# A minibinder for a cellobiose dehydrogenase-like cytochrome domain

A phenylalanine sits on a loop of the target, a cellobiose dehydrogenase-like cytochrome domain-containing protein from Xylariales. Tyrosines and acidic residues share the site, which a 68-residue minibinder meets mainly with its helices 2 and 3. All structures and binding effects here are computed, and none is measured.

Target sequence: MKWTSSLAGLASLFTLGKPSFLNSASYKRAQMQLVAAQADSTPVEDAETGITFQSFTNEVDVTYRLALPADASAEKPYDVILQVISPITNGWVAWAWGGSMTYNPLTVVWANGNDAQYSSRQALGYYTPAMYEDATYTVLKGTGSNATHFKLTALCTGCASWPDFDGNVMTLDGASQVNFAYAYSTTPVDEPANQESTFSIHDSVGHWTHDLAAARSDKFSSWVAANKVNTTTYRRPVRIGRFEY

Starting binder: MKKEKMEEFLEEIEEAGELSPEAFEQLRDIFDDLVERNGGKDEFSEYAVKLFLRQYKQLLKEQERKKQ

Predicted starting complex, target first:
């Protein structure tokens, strides 16, 4: 007999004693609940960096990846390793850390010659996002662009936590799964070499659920150390470390 | 900062004429959204003021680029 132990298991939870209960309907609800609980991200090992990420790839082949410290939780801010990979045909791509286009950090990435430029932004509406100085990035190995793709691999401080409107710091729960949003446009930014470039509004937006708990690793610090690049040509602190008063 | 002080600042920005009418309208919309999110409180947090100033600065940058 091959009717499944899972249906019998669910039904033995008090419902399978009735054939008219229509196992297909209960089964579909149980399957939908199981699918709804599953994040969209999946594990991937990146050969270039040796990092095991939780990875999501959207409908236009833009890839968003995360790795977290082993103790990441909502209790205190933590750094992340992020990776964004896009077809070269996109003018820019973005990651909204709060799952909304507004009032959260945005990671924006575009190609700049053989490099990949990143920009820390925050939007307050359907307006060009302003520079967001409270997230800072350290570029890691594998960042750049070629004829087909551009890629950012970076350590970010302040991507996964930000003040709420009252100024209290909120932190993404690294022990759970979260909803993120993405945006992209095929229109190039106005000045690719300028991290503060203006750019047009996105062509499309979307959402996904990322498994942060599965992205945690006790190798996080060793991954950061192993993938650091030559910092003598590093310009990010000059552009990002400036406070506005 | 008191909401009244923010309103005075918004009027000063308008009077200065540095923003186009369209850009100022966007800044006004941002201010109105901040007021709503502030839940009727008469005082804005330092962070809320920082959000407003960030967007104001961005609008100025966009306007300078369009002059080219």
């Amino acid at each position: 007999m091959k009717w499944t132990s899972s249906l019998a298991g669910l039904a033995s939870l008090f419902t399978l004693g009735k054939p008219s209960f229509l196992n297909s309907a209960s089964y579909k609800r149980a399957q939908m609940q199981l699918v709804a609980a599953q994040a969209d991200s999946t594990p991937v090992e990146d050969a270039e960096t040796g990092i095991t990420f939780q990875s999501f790839t959207n409908e236009v082949d833009v890839t968003y990846r995360l790795a977290l410290p082993a103790d990441a939780s909502a209790e205190k801010p933590y750094d992340v390793i992020l990776q964004v990979i896009s077809p070269i045909t996109n003018g820019w791509v973005a990651w909204a850390w709060g799952g909304s286009m507004t009032y959260n950090p945005l990671t924006v990435v575009w190609a700049n010659g053989n490099d990949a430029q990143y920009s820390s932004r925050q939007a307050l509406g359907y307006y060009t996002p302003a520079m967001y100085e409270d997230a800072t990035y350290t570029v890691l190995k594998g960042t750049g662009s070629n004829a087909t793709h551009f890629k950012l691999t970076a350590l970010c401080t302040g991507c996964a936590s930000w003040p709420d409107f009252d100024g209290n710091v909120m932190t993404l729960d690294g022990a759970s799964q979260v909803n993120f949003a993405y945006a992209y446009s095929t229109t190039p930014v106005d000045e690719p070499a300028n991290q503060e470039s203006t750019f047009s509004i996105h062509d499309s937006v979307g959402h996904w659920t990322h498994d942060l708990a599965a992205a945690r690793s006790d190798k996080f610090s060793s991954w950061v150390a192993a993938n650091k690049v030559n910092t003598t040509t590093y310009r990010r602190p000059v552009r990002i470390g400036r406070f506005e008063y | 900062m008191k909401k009244e002080k923010m309103e005075e600042f918004l009027e000063e920005i308008e009077e200065a004429g540095e923003l186009s009418p369209e850009a100022f309208e966007q800044l006004r919309d941002i201010f109105d959204d901040l007021v709503e999110r502030n839940g009727g409180k008469d005082e804005f947090s330092e962070y809320a003021v920082k959000l407003f100033l960030r967007q104001y600065k961005q609008l100025l940058k966009e306007q300078e680029r369009k002059k080219q």

That phenylalanine is F165. Below, residues numbered above 100 belong to the target and all others to the binder. Each step mutates the current lead, the best design so far, and is compared with it.

## The two contact helices

Q: Step 1 is R37I + R54V + R65N. On helix 2, R37 rests against target Y103 and F165. On helix 3, R54 hydrogen-bonds to Q122, touches A130 and Y132, and forms salt bridges with E133 and D134, while R65 pairs with E191 and hydrogen-bonds to T198. Would this be a gain or a loss for predicted binding?

A: A large loss, so the starting design remains the lead. No reliable binding pose emerges. The shorter, neutral replacements cannot form salt bridges, which probably matters, but their individual effects cannot be separated.

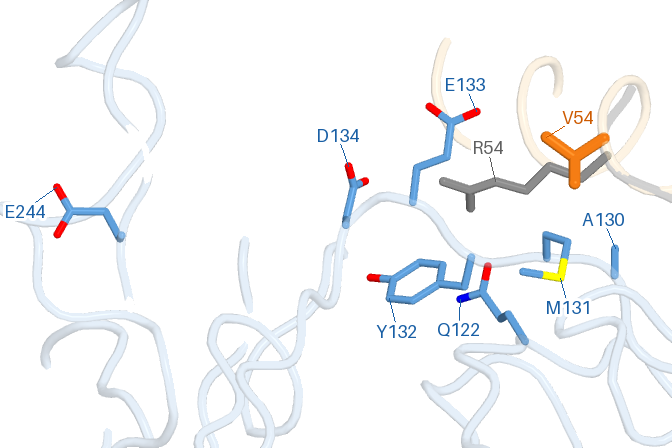
R54V near target Q122, Y132, E133 and D134, with the old side chain gray, the new one orange and target residues blue. Here and below, any dashes link polar atoms that lie close in one sampled model; the discussion ignores those that don't recur across predictions.

Q: Step 2 is R37W + N38I + Q58W. R37 lies against Y103 and F165, its neighbor N38 against F165, and Q58 of helix 3 against P129 and A130. Would skipping this variant mean missing a better binder?

A: No, it is predicted to bind about the same, and the lead stands. W37 keeps F165 and hydrogen-bonds to D166, and W58 extends to M131 and E196. However, I38 has no lasting contact, and packing is lost between I30 and Y127, L34 and Y103, and A48 and F165. Gains and losses may cancel.

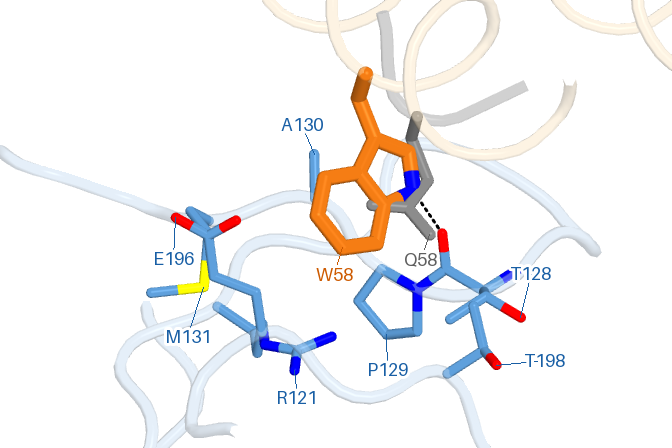
Q58W beside target P129, A130, M131 and E196.

Q: Step 3 is A48S + K57Q + Q58E, all on helix 3. A48 touches F165, K57 has no regular partner, and Q58 covers P129 and A130. Is the target expected to be bound less tightly?

A: Yes, less tightly, so the mutations are dropped. S48 only grazes F165, Q57 stays free, and E58 keeps just A130. N38 and L51 also lose F165, and R65 loses its salt bridge. Poorer coverage of F165 and extra negative charge near an acidic site are both plausible causes.

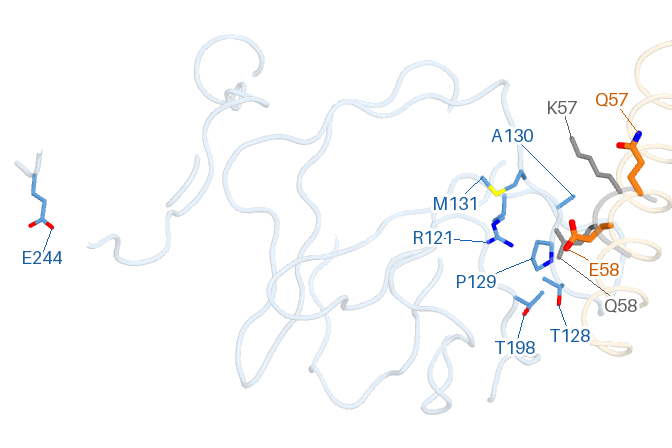
Q58E and K57Q near target P129, A130 and M131.

Q: Step 4 is L34K + Q55N. L34 on helix 2 nestles against Y103 and F165, and Q55 on helix 3 hydrogen-bonds to the T128 backbone. Does this weaken the modelled interaction?

A: Yes, it weakens it, and the lead is unchanged. The binder shifts, with K34 hydrogen-bonding to Y103 while still touching F165, and N55 meeting L124 and Y127. Q58 takes over the T128 backbone bond, but Q26 loses Y127 and R54 loses Y132. A charge among aromatic rings, or the shorter reach at 55, may favor a poorer fit.

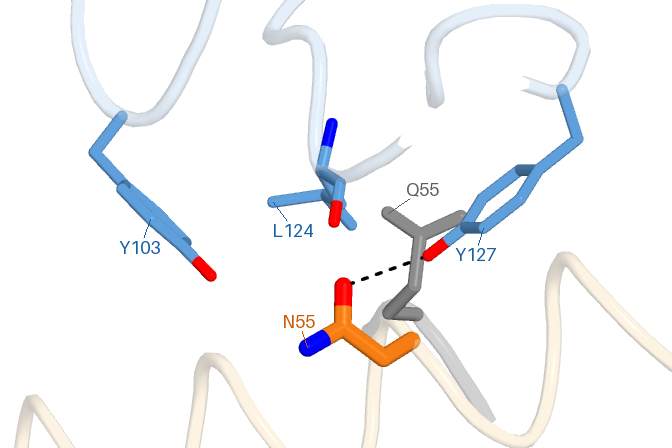
Q55N near target Y103, L124 and Y127, with the old binder laid onto the new pose.

## The acidic pair and the loops around it

Q: Step 5 is R54L alone. R54 spans Q122, A130, Y132 and the acidic pair E133 and D134. Is that a predicted gain or loss?

A: A loss, so R54 stays. L54 merely brushes A130 and M131, and the hydrogen bond and salt bridges disappear. This single mutation suggests that the spot needs arginine's reach, charge and hydrogen-bond donors.

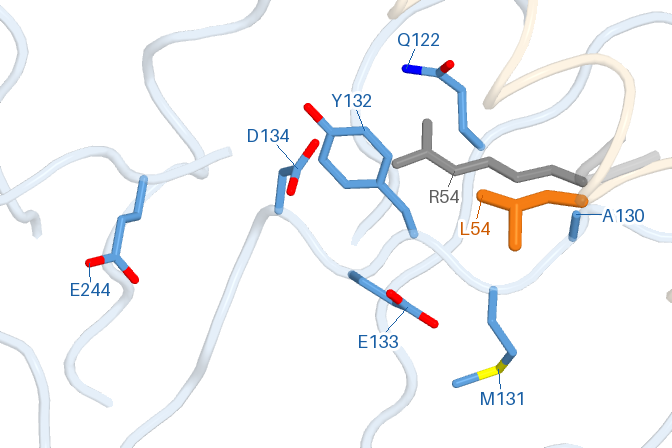
R54L facing target Q122, A130, M131, E133 and D134.

Q: Step 6 is Q26V + D33V, on helix 2. Q26 leans on Y127, and D33 hydrogen-bonds to Y103. Would leaving this pair out mean missing a better binder?

A: No, predicted binding declines, and the pair is dropped. The model finds no dependable pose. Valine cannot replace the hydrogen bond to Y103, and its branched side chain suits helices poorly, so either effect could contribute.

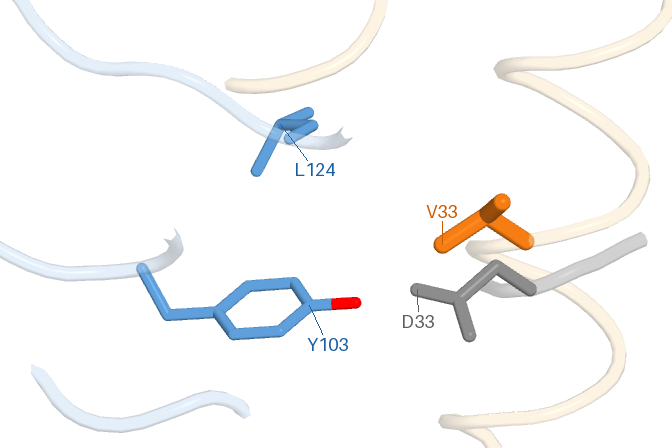
D33V near target Y103 and L124.

Q: Step 7 is Q58F alone, where the glutamine lies over P129 and A130. Is the target expected to be held less tightly?

A: No, more tightly, and this becomes the current lead. F58 covers T128 as well as P129 and A130. D29 gains contact with Y127, although L51 loses F165. A flat ring probably suits the largely nonpolar proline and alanine surface.

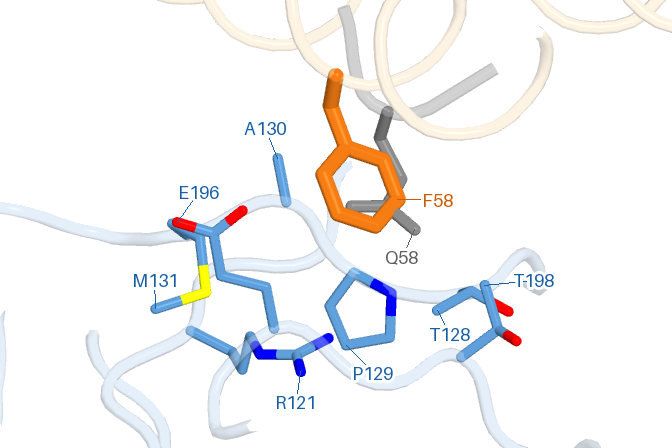
Q58F beside target T128, P129 and A130.

Q: Step 8 is D29Y + S45I + R54I. D29 on helix 2 hydrogen-bonds to Y127. S45, in the loop before helix 3, bonds to the F165 backbone and touches D166. R54 still holds Q122, Y132, E133 and D134. Does this weaken the computed interaction?

A: Yes, severely, and the Q58F design remains the lead. No trustworthy pose is found. Losing R54 probably contributes, as step 5 suggests, and isoleucine also lacks the hydroxyl of S45.

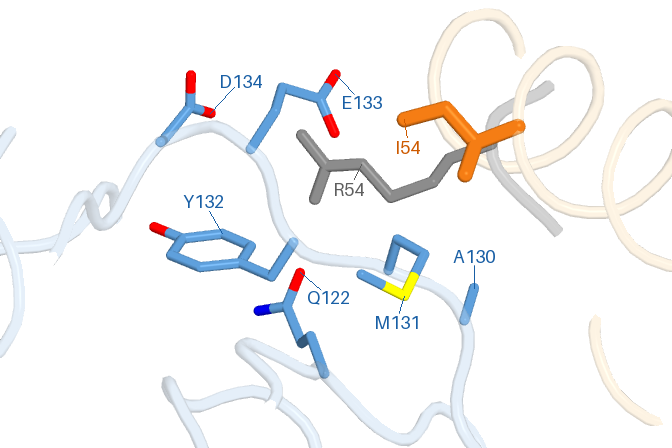
R54I near target Q122, Y132, E133 and D134, with the variant laid onto the earlier design's pose.

Q: Step 9 is L34I + K50L + L51D. L34 touches Y103 and F165. On helix 3, K50 forms a salt bridge with D134, and L51 sits against Y103 and L124. Would predicted binding gain or lose?

A: It loses heavily, so nothing is kept. The placement of the binder becomes uncertain. Likely costs are the missing salt bridge and an aspartate pushed against a hydrophobic surface, though neither is tested alone.

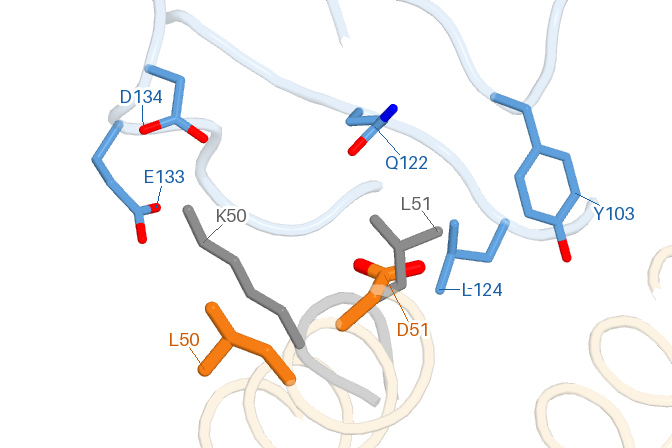
L51D and K50L near target Y103, L124 and D134, with the variant laid onto the earlier design's pose.

## Around F165 and beyond the contact face

Q: Step 10 is L34M + A48Q + F58Q. L34 touches Y103 and F165, A48 touches F165, and F58 covers T128, P129 and A130. Would passing over this set mean missing a better binder?

A: Yes, it is predicted to bind better and becomes the current lead. M34 keeps F165, while Q48 both lies against it and hydrogen-bonds to its backbone. The restored Q58 touches the same residues as F58, and E62 gains a hydrogen bond to T128. K41 and S45 release their hold on the F165 and D166 stretch. Q48 may compensate for that, but the credit belongs to the whole set.

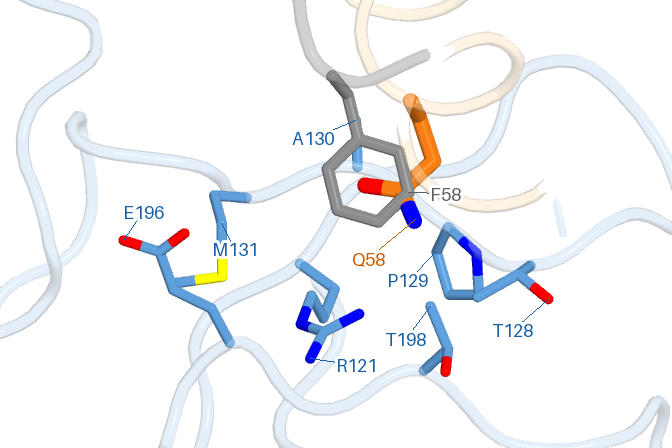
F58Q beside target T128, P129 and A130.

Q: Step 11 is L53E, at a helix 3 position with no persistent target contact. Is the target predicted to be bound less tightly?

A: No, about equally tightly, so L53 stays. E53 finds no partner either, which probably explains why the added charge matters little.

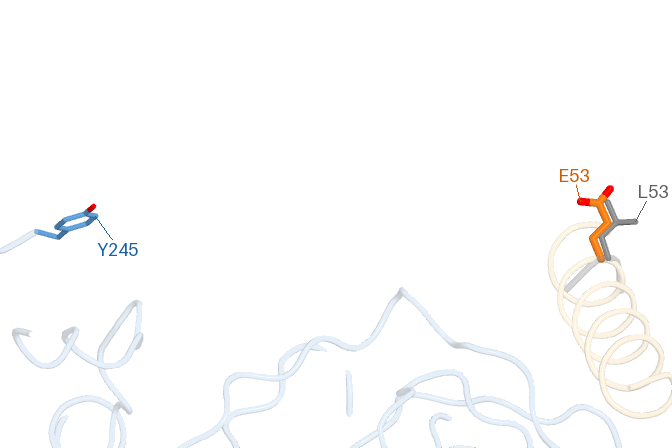
L53E with target Y245.

Q: Step 12 is E18I + A23L. Neither E18, in a loop, nor A23, on helix 2, has a steady hold on the target. Does this weaken the modelled interaction?

A: No, the interaction tightens, and both mutations join the current lead. I18 and L23 have no steady target contacts either, so the interface does not explain the gain. An effect on the binder's own fold is possible.

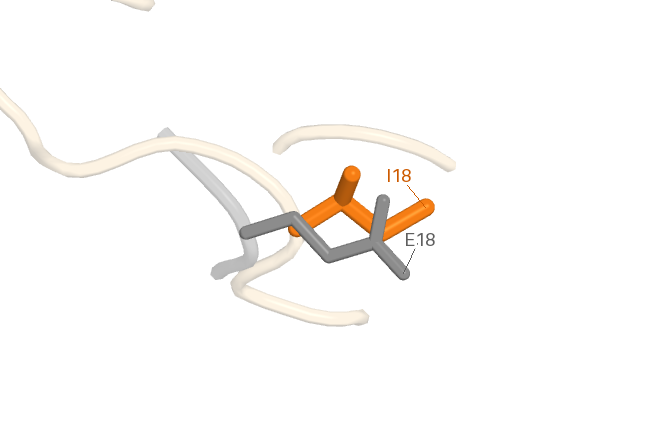
E18I, with no target residue close enough to be drawn.

## Along helix 3

Q: Step 13 is K41T + L51Y + E62K. K41, in a loop, now has no regular partner. L51 touches Y103, and E62 rests on T128 and hydrogen-bonds to it. Is this a predicted gain or loss?

A: A large loss, and the lead stands. No convincing pose remains. Tyrosine may be too bulky at 51, and lysine at 62 cannot accept a hydrogen bond as glutamate can.

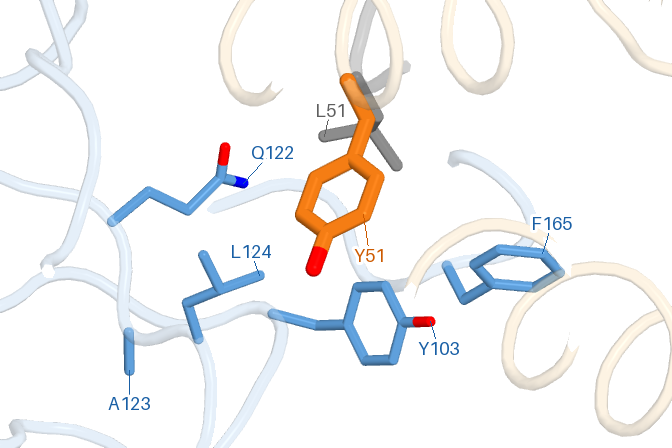
L51Y among target Y103, Q122, L124 and F165.

Q: Step 14 is Q48S alone. Q48 lies against F165 and hydrogen-bonds to its backbone. Would setting this mutation aside mean missing a better binder?

A: No, predicted binding declines, so Q48 stays. S48 still touches F165 but loses the hydrogen bond, and R65 loses contact with D190. K41 and S45 regain their earlier bonds and F44 meets F165, yet this falls short. Serine is probably too short to reach the backbone from here.

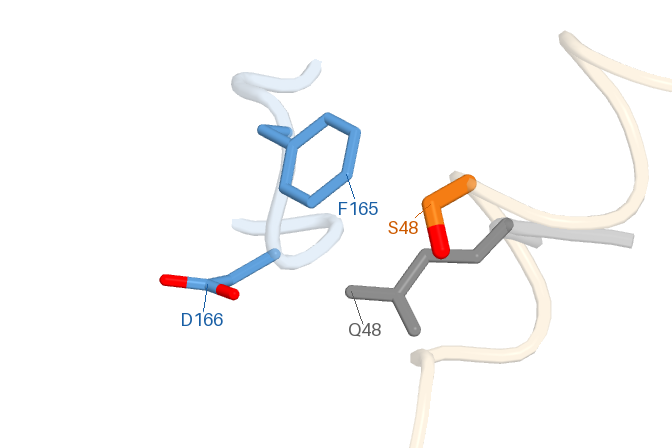
Q48S beside target F165 and D166.

Q: Step 15 is L51Y + Q55T. L51 touches Y103, while Q55 now only skims Q122, A123, L124, T128 and A130. Is the target expected to be bound less tightly?

A: Yes, far less tightly, and the pair is dropped. Y51 touches Y103, Q122, L124 and F165 and hydrogen-bonds to the P163 backbone, while T55 meets Y127. These added contacts do not explain the loss. Crowding at 51 would fit step 13 too, but threonine may also unsettle the helix.

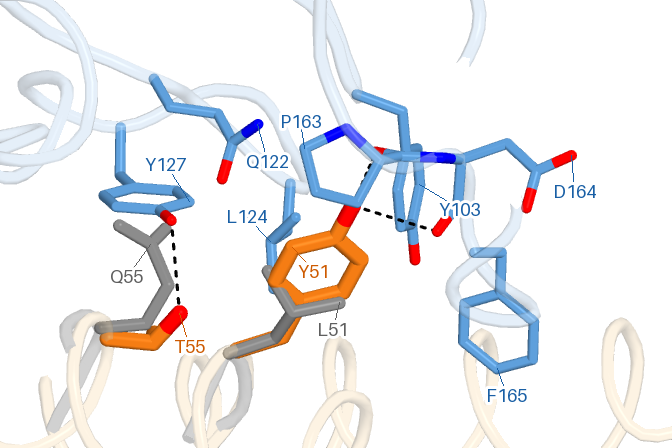
L51Y and Q55T near target Y103, L124, Y127, P163 and F165.

Q: Step 16 is Q48M + R54K + Q58F. Q48 grips F165 and its backbone, R54 engages Q122, Y132, E133 and D134, and Q58 covers T128, P129 and A130. Does this weaken the computed interaction?

A: Yes, greatly, so the lead is unchanged. M48 touches F165 without the hydrogen bond, K54 keeps only the E133 salt bridge, and F58 touches what Q58 did. M34 and N38 lose F165 and E62 loses its T128 bond, despite new bonds from R37, K41 and S45. Since Q58F helps in step 7, the other mutations are likelier causes, although the background now differs.

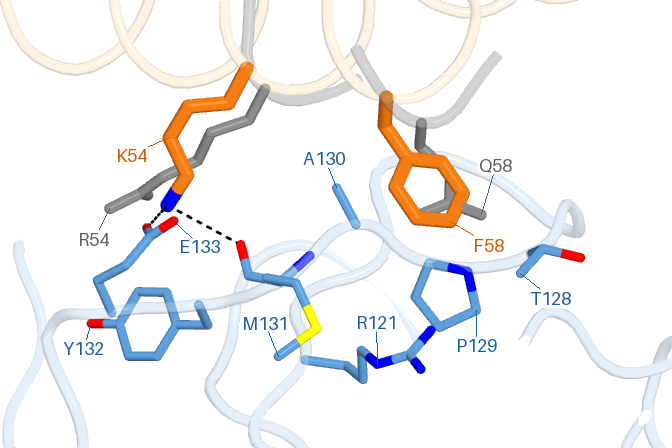
Q58F and R54K near target T128, P129, A130, Y132 and E133.

## What this target wants from a binder

The best design comes from step 12 and carries E18I + A23L + L34M + A48Q. It is predicted to bind far better than the start, with a confidently modelled interface.

Final binder: MKKEKMEEFLEEIEEAGILSPELFEQLRDIFDDMVERNGGKDEFSEYQVKLFLRQYKQLLKEQERKKQ

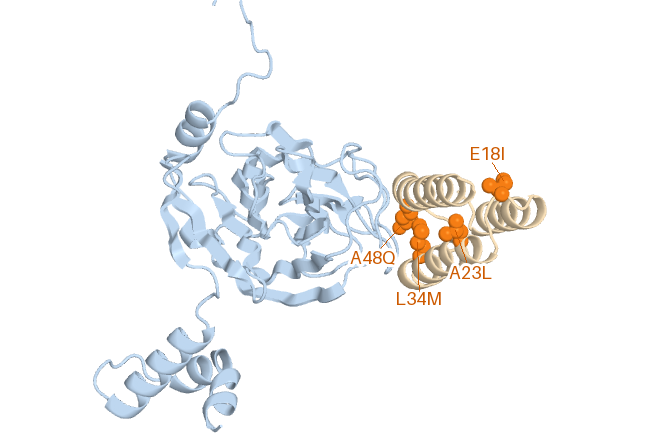
The final complex, with the target pale blue, the binder pale orange and the side chains that differ from the start as orange spheres.

The predictions favor surrounding target F165 with binder M34, R37, N38 and Q48. At 48, glutamine outperforms serine, probably because it also reaches the backbone. At the acidic pair E133 and D134, they favor arginine at 54, with K50 alongside. Every variant that replaces R54 fares worse, even one that keeps the charge, although only leucine is tested alone.

The target's tyrosines take a mix of packing and hydrogen bonds: Q26, D29 and I30 meet Y127, while D33, R37 and L51 meet Y103. Position 58 accommodates glutamine or phenylalanine over P129 and A130. Farther along, E62 bonds to T128, and K61 and R65 pair with E196 and D190. I18 and L23 help as a pair, for reasons the contacts leave open.

The predictions argue against short hydrophobic residues in place of polar anchors. More tentatively, since these occur only in combinations, they disfavor lysine at 34, aspartate or tyrosine at 51, and shorter side chains at 55. Extra contacts alone do not ensure better predicted binding.